A surface made largely of proline, leucine and valine poses an awkward chemical problem. Its side chains offer no hydrogen bonds, so a binder has to match their shape and find polar partners in exposed backbone or the occasional charged residue. The site considered here, on a DUF4232 domain-containing protein from Rhodanobacteraceae, was of this kind, and the binder was a 121-residue nanobody. Every structure and outcome below is a model's prediction, not a laboratory measurement.

Target sequence: MLALLAMTALAAAPATVPASPCRAETLALRTDGENGNFDGMSHGGTRLIVRNTGSSDCLLPGLPTVIFLDADGKTLATERKAPAGMHPGPVVLPVRLAPGAEASTPLRWVSGEVYDDSRCVSIARVRVRYGAKALVEGPASGRICAPGDAPAAVEQPPLSLTK

Starting nanobody: QVQLQESGGGLVQPGGSLRLSCAASGRIPDDYFDSWFRQAPGKEREFVATAFRYAEEHFYADSVQGRFTVSRDNAKNTVYLQMNSLKPEDTAVYYCAIIMYLGANSEYFYWGQGTQVTVSS

Predicted structure:
């Protein structure tokens, strides 16, 4: 009896995993200021990073909903905008994350009092909603400003795979 | 090889509802998902929703979240888009697509021919 017979029993793993959405408990959400790379006189931003900490491939939408919250847990009114000079190109697809893989997008916003009636708030957390019930949350920071009661504009390109 | 046929489009008043269907025929590989896209006149084609074959959670664009619902009948190989609380800005040609990933950054699309949805008074 060769040890190869025990190896064949271990090789009974499924051939492929069906395409499925990432489960929230297998995602880690973080932000990276890239050593101040996003900071300007009147602009701010962060890189939003989502990591698959699970053991299977899974999908995220290319343009998930990003929600900012203050320190009290209050949702900040925001509106997604395409980056200046960038138009939506080809169809935006879900991103497929292998185990340990990350997807990210550079988020940018106005951080200074550049409006006559500027309203500025501090970001403490960020949520990513990618389904009716599917969401993941993580810490964030930054100052975001808008005119009056208008939602703050956030420039959000589609998620892309990193590294 | 794969053919997709949308149906259920039409003219509806604001606040109304429509249900789109997308029937797939032909040989479809096992590892795929269905998506709905739309294209309004003078605009680029944009994502609407993704339906998964074996999951309860599905993807929706912000503009339709809470108003549109995707579902599948796996026995009929048909995906549905239930559109409620329709607004004039939902006016577009709606396309279904089947998407498969073959590896990192490799994907195929099969597109339907589209069905017109017009929301106006």
């Amino acid at each position: 009896m060769l040890a190869l017979l025990a190896m064949t029993a271990l090789a009974a793993a499924p051939a492929t995993v069906p395409a499925s959405p990432c489960r929230a408990e297998t995602l880690a959400l973080r932000t990276d200021g890239e050593n101040g790379n996003f900071d300007g006189m009147s602009h701010g931003g962060t890189r939003l990073i989502v990591r698959n900490t699970g053991s299977s491939d899974c999908l995220l939408p290319g343009l998930p909903t990003v929600i900012f919250l203050d320190a009290d847990g209050k949702t900040l009114a925001t509106e997604r905008k395409a980056p200046a000079g960038m138009h939506p190109g080809p169809v935006v697809l879900p991103v497929r994350l292998a185990p340990g893989a990350e997807a990210s997008t550079p988020l940018r916003w106005v951080s200074g009092e550049v409006y006559d009636d500027s309203r500025c708030v501090s970001i403490a957390r960020v949520r990513v909603r990618y389904g009716a019930k599917a969401l993941v949350e993580g810490p964030a920071s930054g100052r975001i400003c808008a005119p009056g009661d208008a939602p703050a504009a956030v420039e959000q390109p589609p998620l892309s795979l990193t590294k | 090889q794969v053919q997709l046929q949308e149906s259920g489009g039409g003219l509806v008043q604001p606040g109304g509802s429509l249900r789109l269907s997308c029937a797939a025929s032909g040989r479809i590989p096992d590892d795929y998902f269905d998506s709905w896209f739309r294209q309004a006149p003078g605009k680029e084609r944009e994502f609407v929703a993704t339906a998964f074959r074996y999951a309860e959670e599905h993807f929706y664009a912000d503009s339709v979240q809470g108003r549109f619902t995707v579902s599948r009948d796996n026995a009929k190989n048909t995906v549905y888009l239930q559109m409620n609380s329709l607004k004039p800005e939902d006016t577009a040609v709606y396309y279904c697509a089947i998407i498969m990933y073959l590896g990192a950054n490799s994907e195929y699309f099969y597109w339907g021919q589209g069905t017109q949805v017009t929301v106006s008074s």

Residues are numbered sequentially along each chain, without an antibody numbering scheme. At the start, the nanobody's CDR2 loop covered target P18, S20, P21 and L59, while its framework and CDR3 lay along target V91, L93 and P94. Binder D31 and D62 formed salt bridges with target R96 and R80, respectively. Each step was compared with the parent sequence, meaning the best design up to that point.

## Step 1: positions 52 and 54

The first step combined two CDR2 replacements, F to L at position 52 and Y to F at position 54, and predicted affinity was far lower. In the parent sequence, F52 had rested against target S20, P21 and L59, and Y54 against target P18. The model could not place the variant with confidence. Either the lost ring at 52 or the lost hydroxyl at 54 could have mattered, and both replacements were dropped.

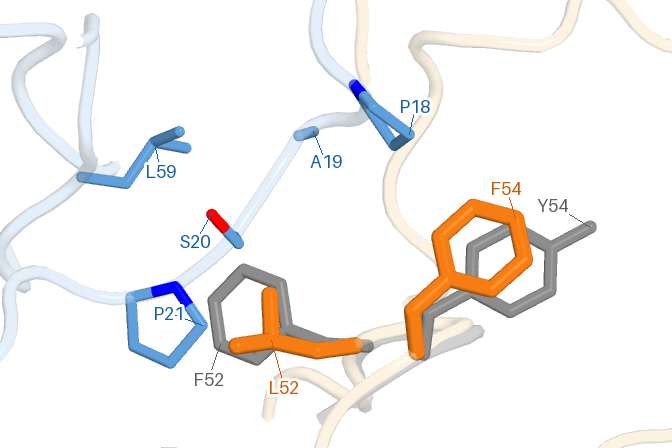
F to L at position 52 and Y to F at position 54, laid onto the earlier pose near target P18, S20, P21 and L59, with old side chains gray, new ones orange and target residues blue. Dashes in these pictures mark polar contacts in a single prediction; a bond that most other predictions lack is treated as absent in the text.

## Step 2: position 33

Replacing F with V at position 33, in CDR1, came out ahead in the prediction. The phenylalanine had touched target L59 and P94, whereas valine reached only L59. Elsewhere, framework F37 gained contact with target L93. A compact hydrophobic side chain may have let the surrounding surfaces settle together more comfortably. V33 joined the parent sequence.

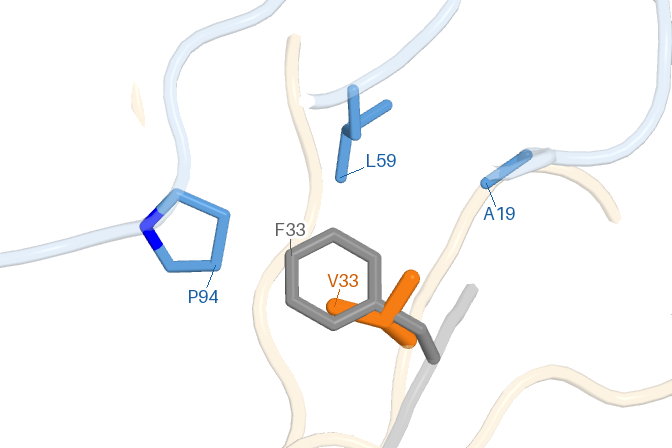
V in place of F at position 33, beside target A19, L59 and P94.

## Step 3: position 55

With A to L at position 55, the nanobody was much less likely to bind, by the model. The alanine, in CDR2, had sat against target P21, and no reliable pose emerged with leucine. Although leucine suits a proline surface chemically, there was probably too little room for it here. Alanine stayed.

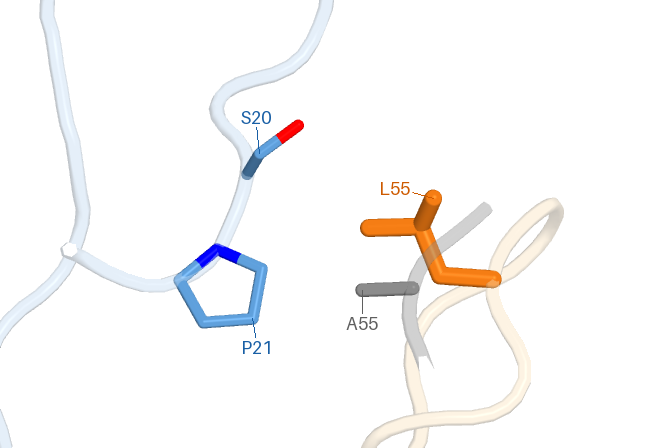
L in place of A at position 55, near target S20 and P21.

## Step 4: positions 55 and 105

A to W at position 55, together with N to W at position 105, was predicted to be very harmful. Binder A55 had lain on target P21, while N105 in CDR3 had only grazed target L161 and K163. The variant's placement was uncertain. Crowding at 55 would agree with the leucine result, but the other tryptophan could also have contributed. Neither was kept.

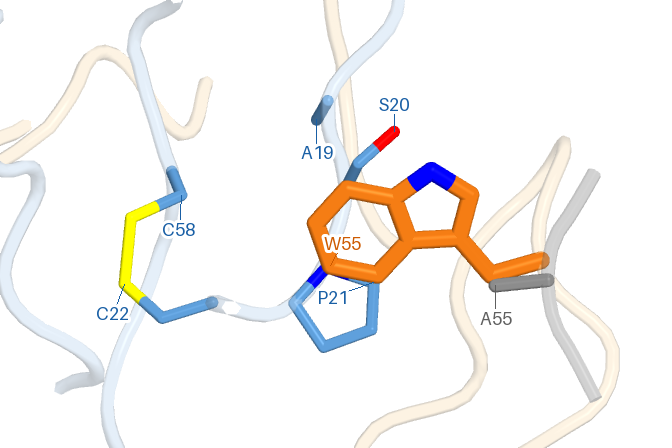
A to W at position 55, laid onto the earlier pose near target A19, S20, P21, C22 and C58.

## Step 5: position 101

Y to D at position 101, in CDR3, left predicted affinity about the same. The tyrosine had lain against target L59, P94 and R96, with hydrogen bonds to P94 and R96, yet aspartate made no lasting contact. Binder D62 switched its salt bridge from target R80 to R129, and binder F37 lost target L93. The contacts do not explain why so much could go at so little cost. The parent sequence retained Y101.

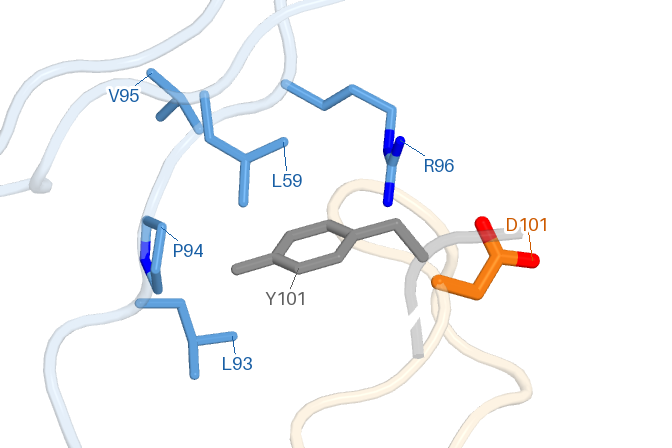
D in place of Y at position 101, near target L59, L93, P94, V95 and R96.

## Step 6: position 59

The variant carrying F to V at position 59 fell far behind in the prediction. This CDR2 phenylalanine had spanned target P21, L59, L60, P61 and Y130, and valine reached only the prolines. Nearby, binder A55 lost target P21, and binder E57 lost its hydrogen bonds to the backbone of target A132 and K133.

New contacts, including a salt bridge from E57 to target R23, did not compensate. The broad ring seemed to fill a hydrophobic patch that valine could not cover, and F59 remained.

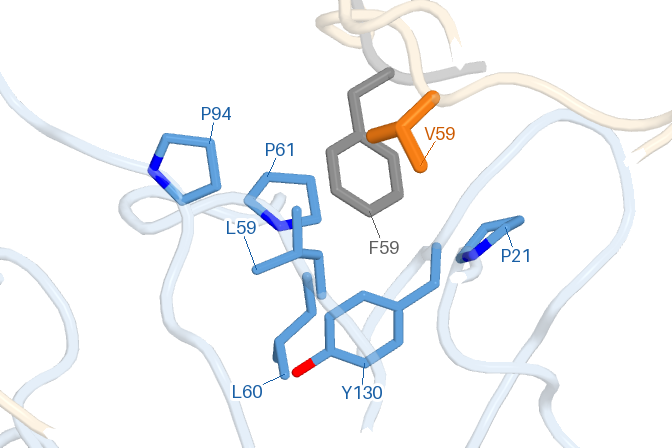
V in place of F at position 59, among target P21, L59, L60, P61, P94 and Y130.

## Step 7: position 52

On its own, F to L at position 52 sharply lowered predicted affinity. The ring had covered target A19, S20, P21 and L59, and without it the model found no convincing arrangement. This replacement could therefore have accounted for step 1, leaving the effect at 54 unknown. Since leucine is also hydrophobic, the flat face or reach of phenylalanine probably mattered. F52 was retained.

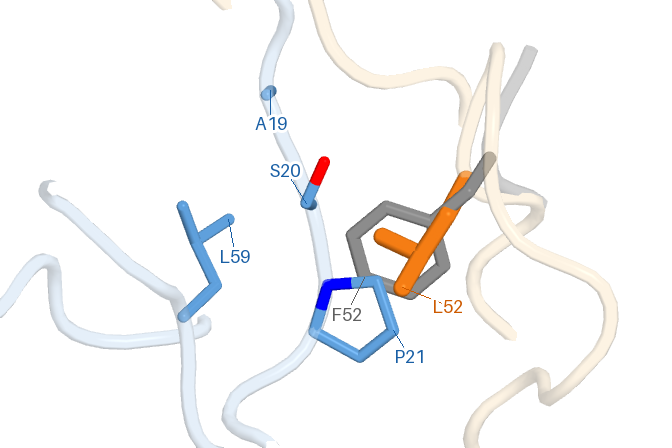
F to L at position 52, laid onto the earlier pose against target A19, S20, P21 and L59.

## Step 8: positions 99 and 107

Two CDR3 replacements, I to T at position 99 and E to L at position 107, made binding much less likely, by the model. Binder I99 had lightly brushed target L93 and P94, and binder E107 had leaned on L93. No dependable pose remained. A change in the loop's shape is possible, but the contacts single out neither replacement. Both were discarded.

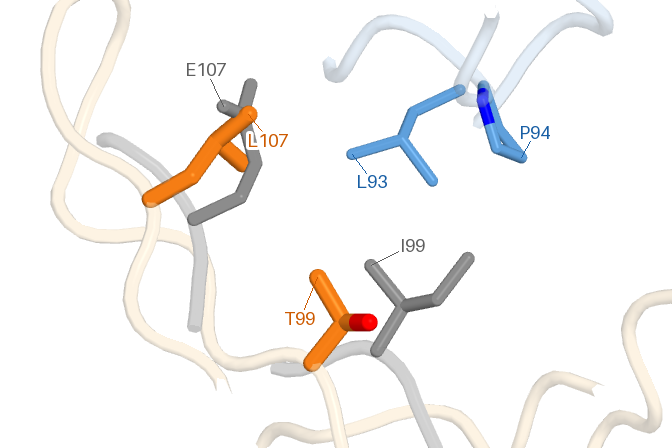
I to T at position 99 and E to L at position 107, near target L93 and P94.

## Step 9: position 50

T to L at position 50, in CDR2, was predicted to be harmless but no improvement. Leucine settled against target P94, which threonine had scarcely reached, and the pose shifted. Among the gains, binder F47 met target P61 and binder D62 paired with target R129. However, binder F59 lost target L59, and binder E57 lost its hydrogen bonds to target A132 and K133. The changes apparently cancelled, and T50 stayed.

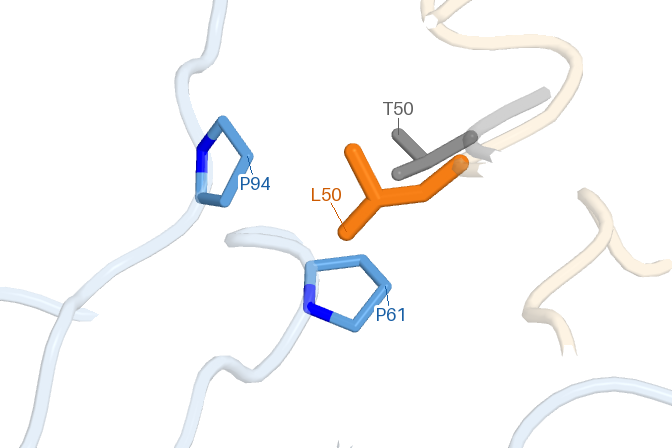
L in place of T at position 50, beside target P61 and P94.

## Step 10: positions 55 and 104

Predicted affinity was higher with A to S at position 55 and A to P at position 104. Serine preserved the contact with target P21. In CDR3, A104 had just brushed target L161, and proline had no consistent partner. Binder F47 gained target P94, and binder I99 and Y101 gained target L93, while binder F37 lost L93 and binder D62 lost its packing against target T65.

Serine was presumably small enough to fit, and proline may have stiffened CDR3, but the credit could not be divided. Both entered the parent sequence.

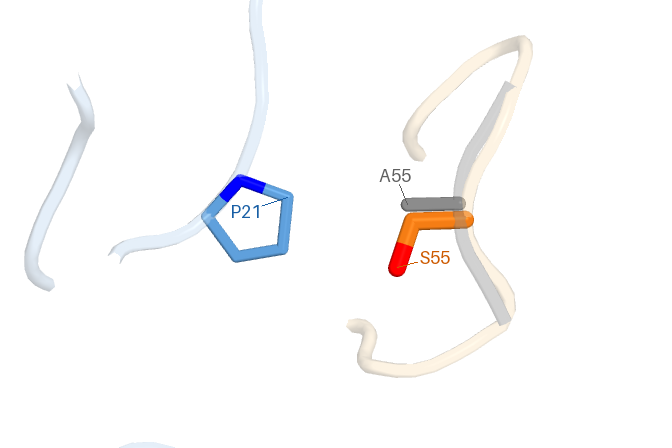
S in place of A at position 55, next to target P21.

## Step 11: positions 32 and 59

Pairing Y to F at position 32 with F to T at position 59 was predicted to do severe harm. Binder Y32, in CDR1, had been only marginally in contact with target A19, whereas binder F59 had covered target P21, L59, L60, P61, P94 and Y130. The model gave no trustworthy pose. After step 6, the missing ring at 59 was the likelier cause, though position 32 was never tested alone. Neither replacement went forward.

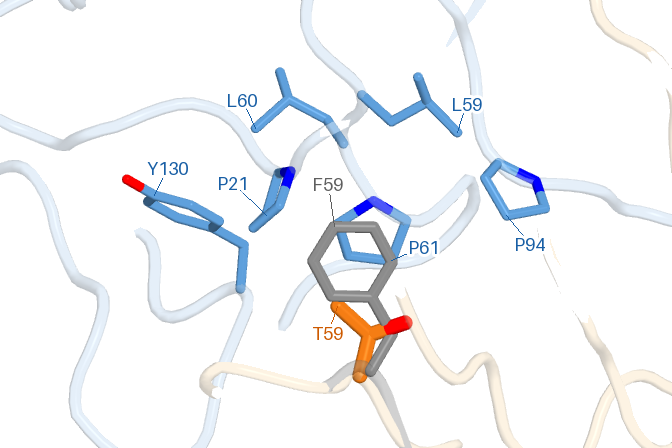
F to T at position 59, laid onto the earlier pose among target P21, L59, L60, P61, P94 and Y130.

## Step 12: positions 30 and 52

D to Y at position 30, combined with F to D at position 52, came out far behind in the prediction. Binder D30 had skimmed target T16, P18 and A19 from CDR1, and binder F52 had covered target A19 through P21, plus L59. The variant could not be positioned reliably. Putting a charge on that largely nonpolar surface was plausibly costly, although Y30 may have shared the blame. The parent sequence was unchanged.

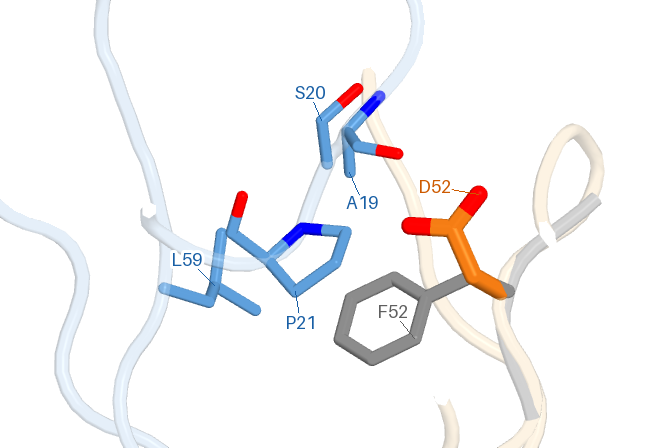
F to D at position 52, laid onto the earlier pose near target A19, S20, P21 and L59.

## Step 13: position 33

V to Y at position 33 lowered predicted affinity. Tyrosine touched target A19 and P94 as well as valine's partner, L59. Binder D31 gained a hydrogen bond to the A19 backbone, and binder F37 regained target L93. But binder F47 lost target P94, binder Y101 lost target L59, and binder E57 stopped resting on target K133. As with the original phenylalanine, a ring here may have made its own contacts at the expense of the overall fit. Valine was kept.

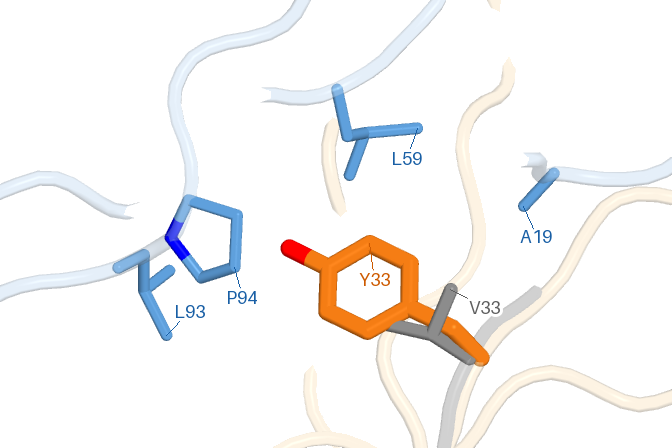
Y in place of V at position 33, near target A19, L59, L93 and P94.

## Step 14: position 109

F to I at position 109, in CDR3, was predicted to be helpful. Both side chains lay against target L93. With isoleucine, binder F37 also reached L93 and binder D62 again packed against target T65, although binder Y101 let go of L93. The smaller, branched side chain may have allowed the framework a closer approach. I109 became part of the parent sequence.

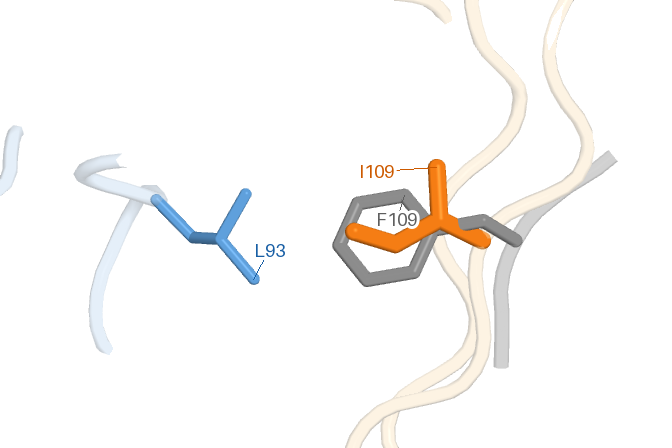
I in place of F at position 109, against target L93.

## Step 15: positions 104 and 105

The nanobody was less likely to bind, by the model, after P to A at position 104 and N to L at position 105. Both positions only grazed target L161, before and after. The losses lay elsewhere, between binder F47 and target P94 and between binder E57 and target A134. The F47 contact had arrived along with P104 in step 10, which would fit an indirect role for proline, but L105 could also have been responsible. P104 and N105 stayed.

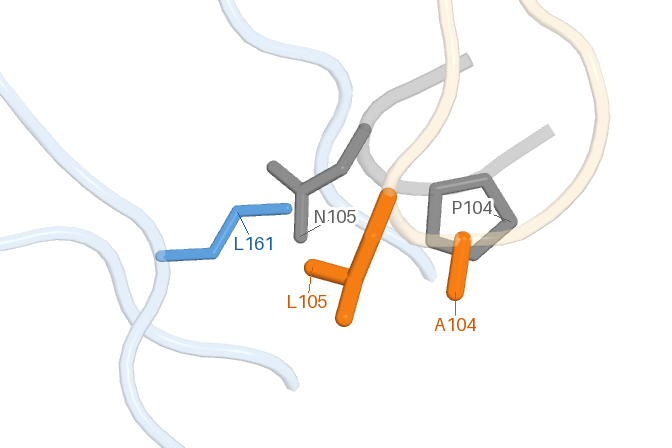
P to A at position 104 and N to L at position 105, near target L161.

## Step 16: position 58

H to P at position 58, in CDR2, came out roughly level in the prediction. Histidine had made slight contact with target G131 and A132, and proline made none that persisted. Neighboring binder E57 lost its hydrogen bonds to the backbone of target A132, K133 and A134, which suggested that they were not essential. H58 was retained.

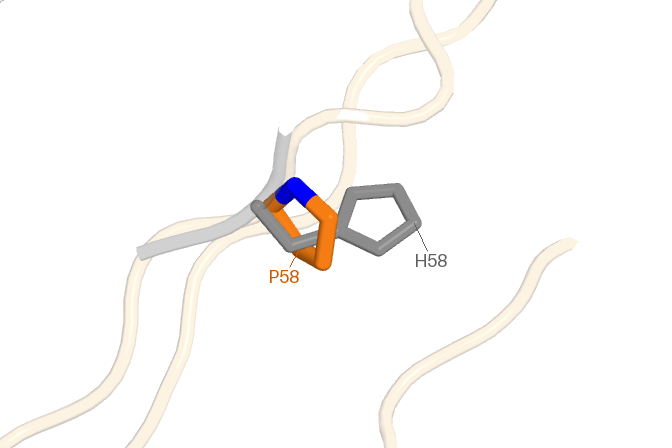
P in place of H at position 58, with no target residue close enough to show.

## Step 17: position 29

Predicted affinity hardly moved with P to F at position 29. Neither side chain at this CDR1 position engaged the target consistently, so the added ring probably had nothing to cover. The replacement was not adopted.

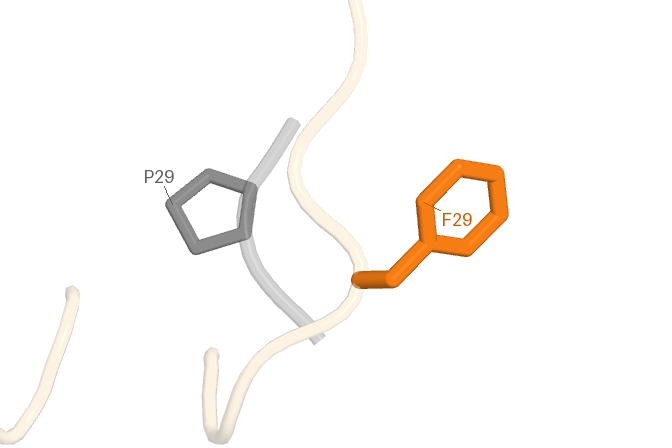
F in place of P at position 29, with no target residue near enough to draw.

The best design overall was the one from step 14, carrying V33, S55, P104 and I109. Its predicted affinity was far higher than that of the starting nanobody, and the model was confident about its interface.

Final nanobody: QVQLQESGGGLVQPGGSLRLSCAASGRIPDDYVDSWFRQAPGKEREFVATAFRYSEEHFYADSVQGRFTVSRDNAKNTVYLQMNSLKPEDTAVYYCAIIMYLGPNSEYIYWGQGTQVTVSS

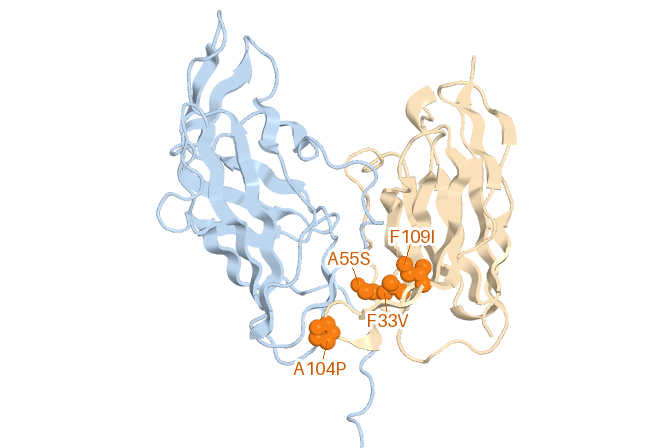
The final complex, with the target pale blue, the binder pale orange and the side chains that differ from the start as orange spheres.

For this target, the predictions favored aromatic rings at binder positions 52 and 59, covering the patch around target P21 and L59. Shrinking either to an aliphatic side chain was very costly in the model, as were the paired replacements that made either polar. Nearby, the predictions preferred compact residues: valine over a ring at 33, and alanine or serine at 55, where bulk is best avoided.

Along target V91, L93 and P94, the favored design used hydrophobic binder residues F37, F47, I99, I109 and W111, with isoleucine preferred to phenylalanine at 109. Changing binder I99 and E107 together was predicted to be very harmful, and P104 was favored in combination with S55. Binder D31 and D62 supplied salt bridges to target arginines, though neither was tested, while Y101 and the hydrogen bonds of E57 appeared more dispensable. Above all, the predictions favored keeping the two CDR2 phenylalanines and avoiding crowding around them.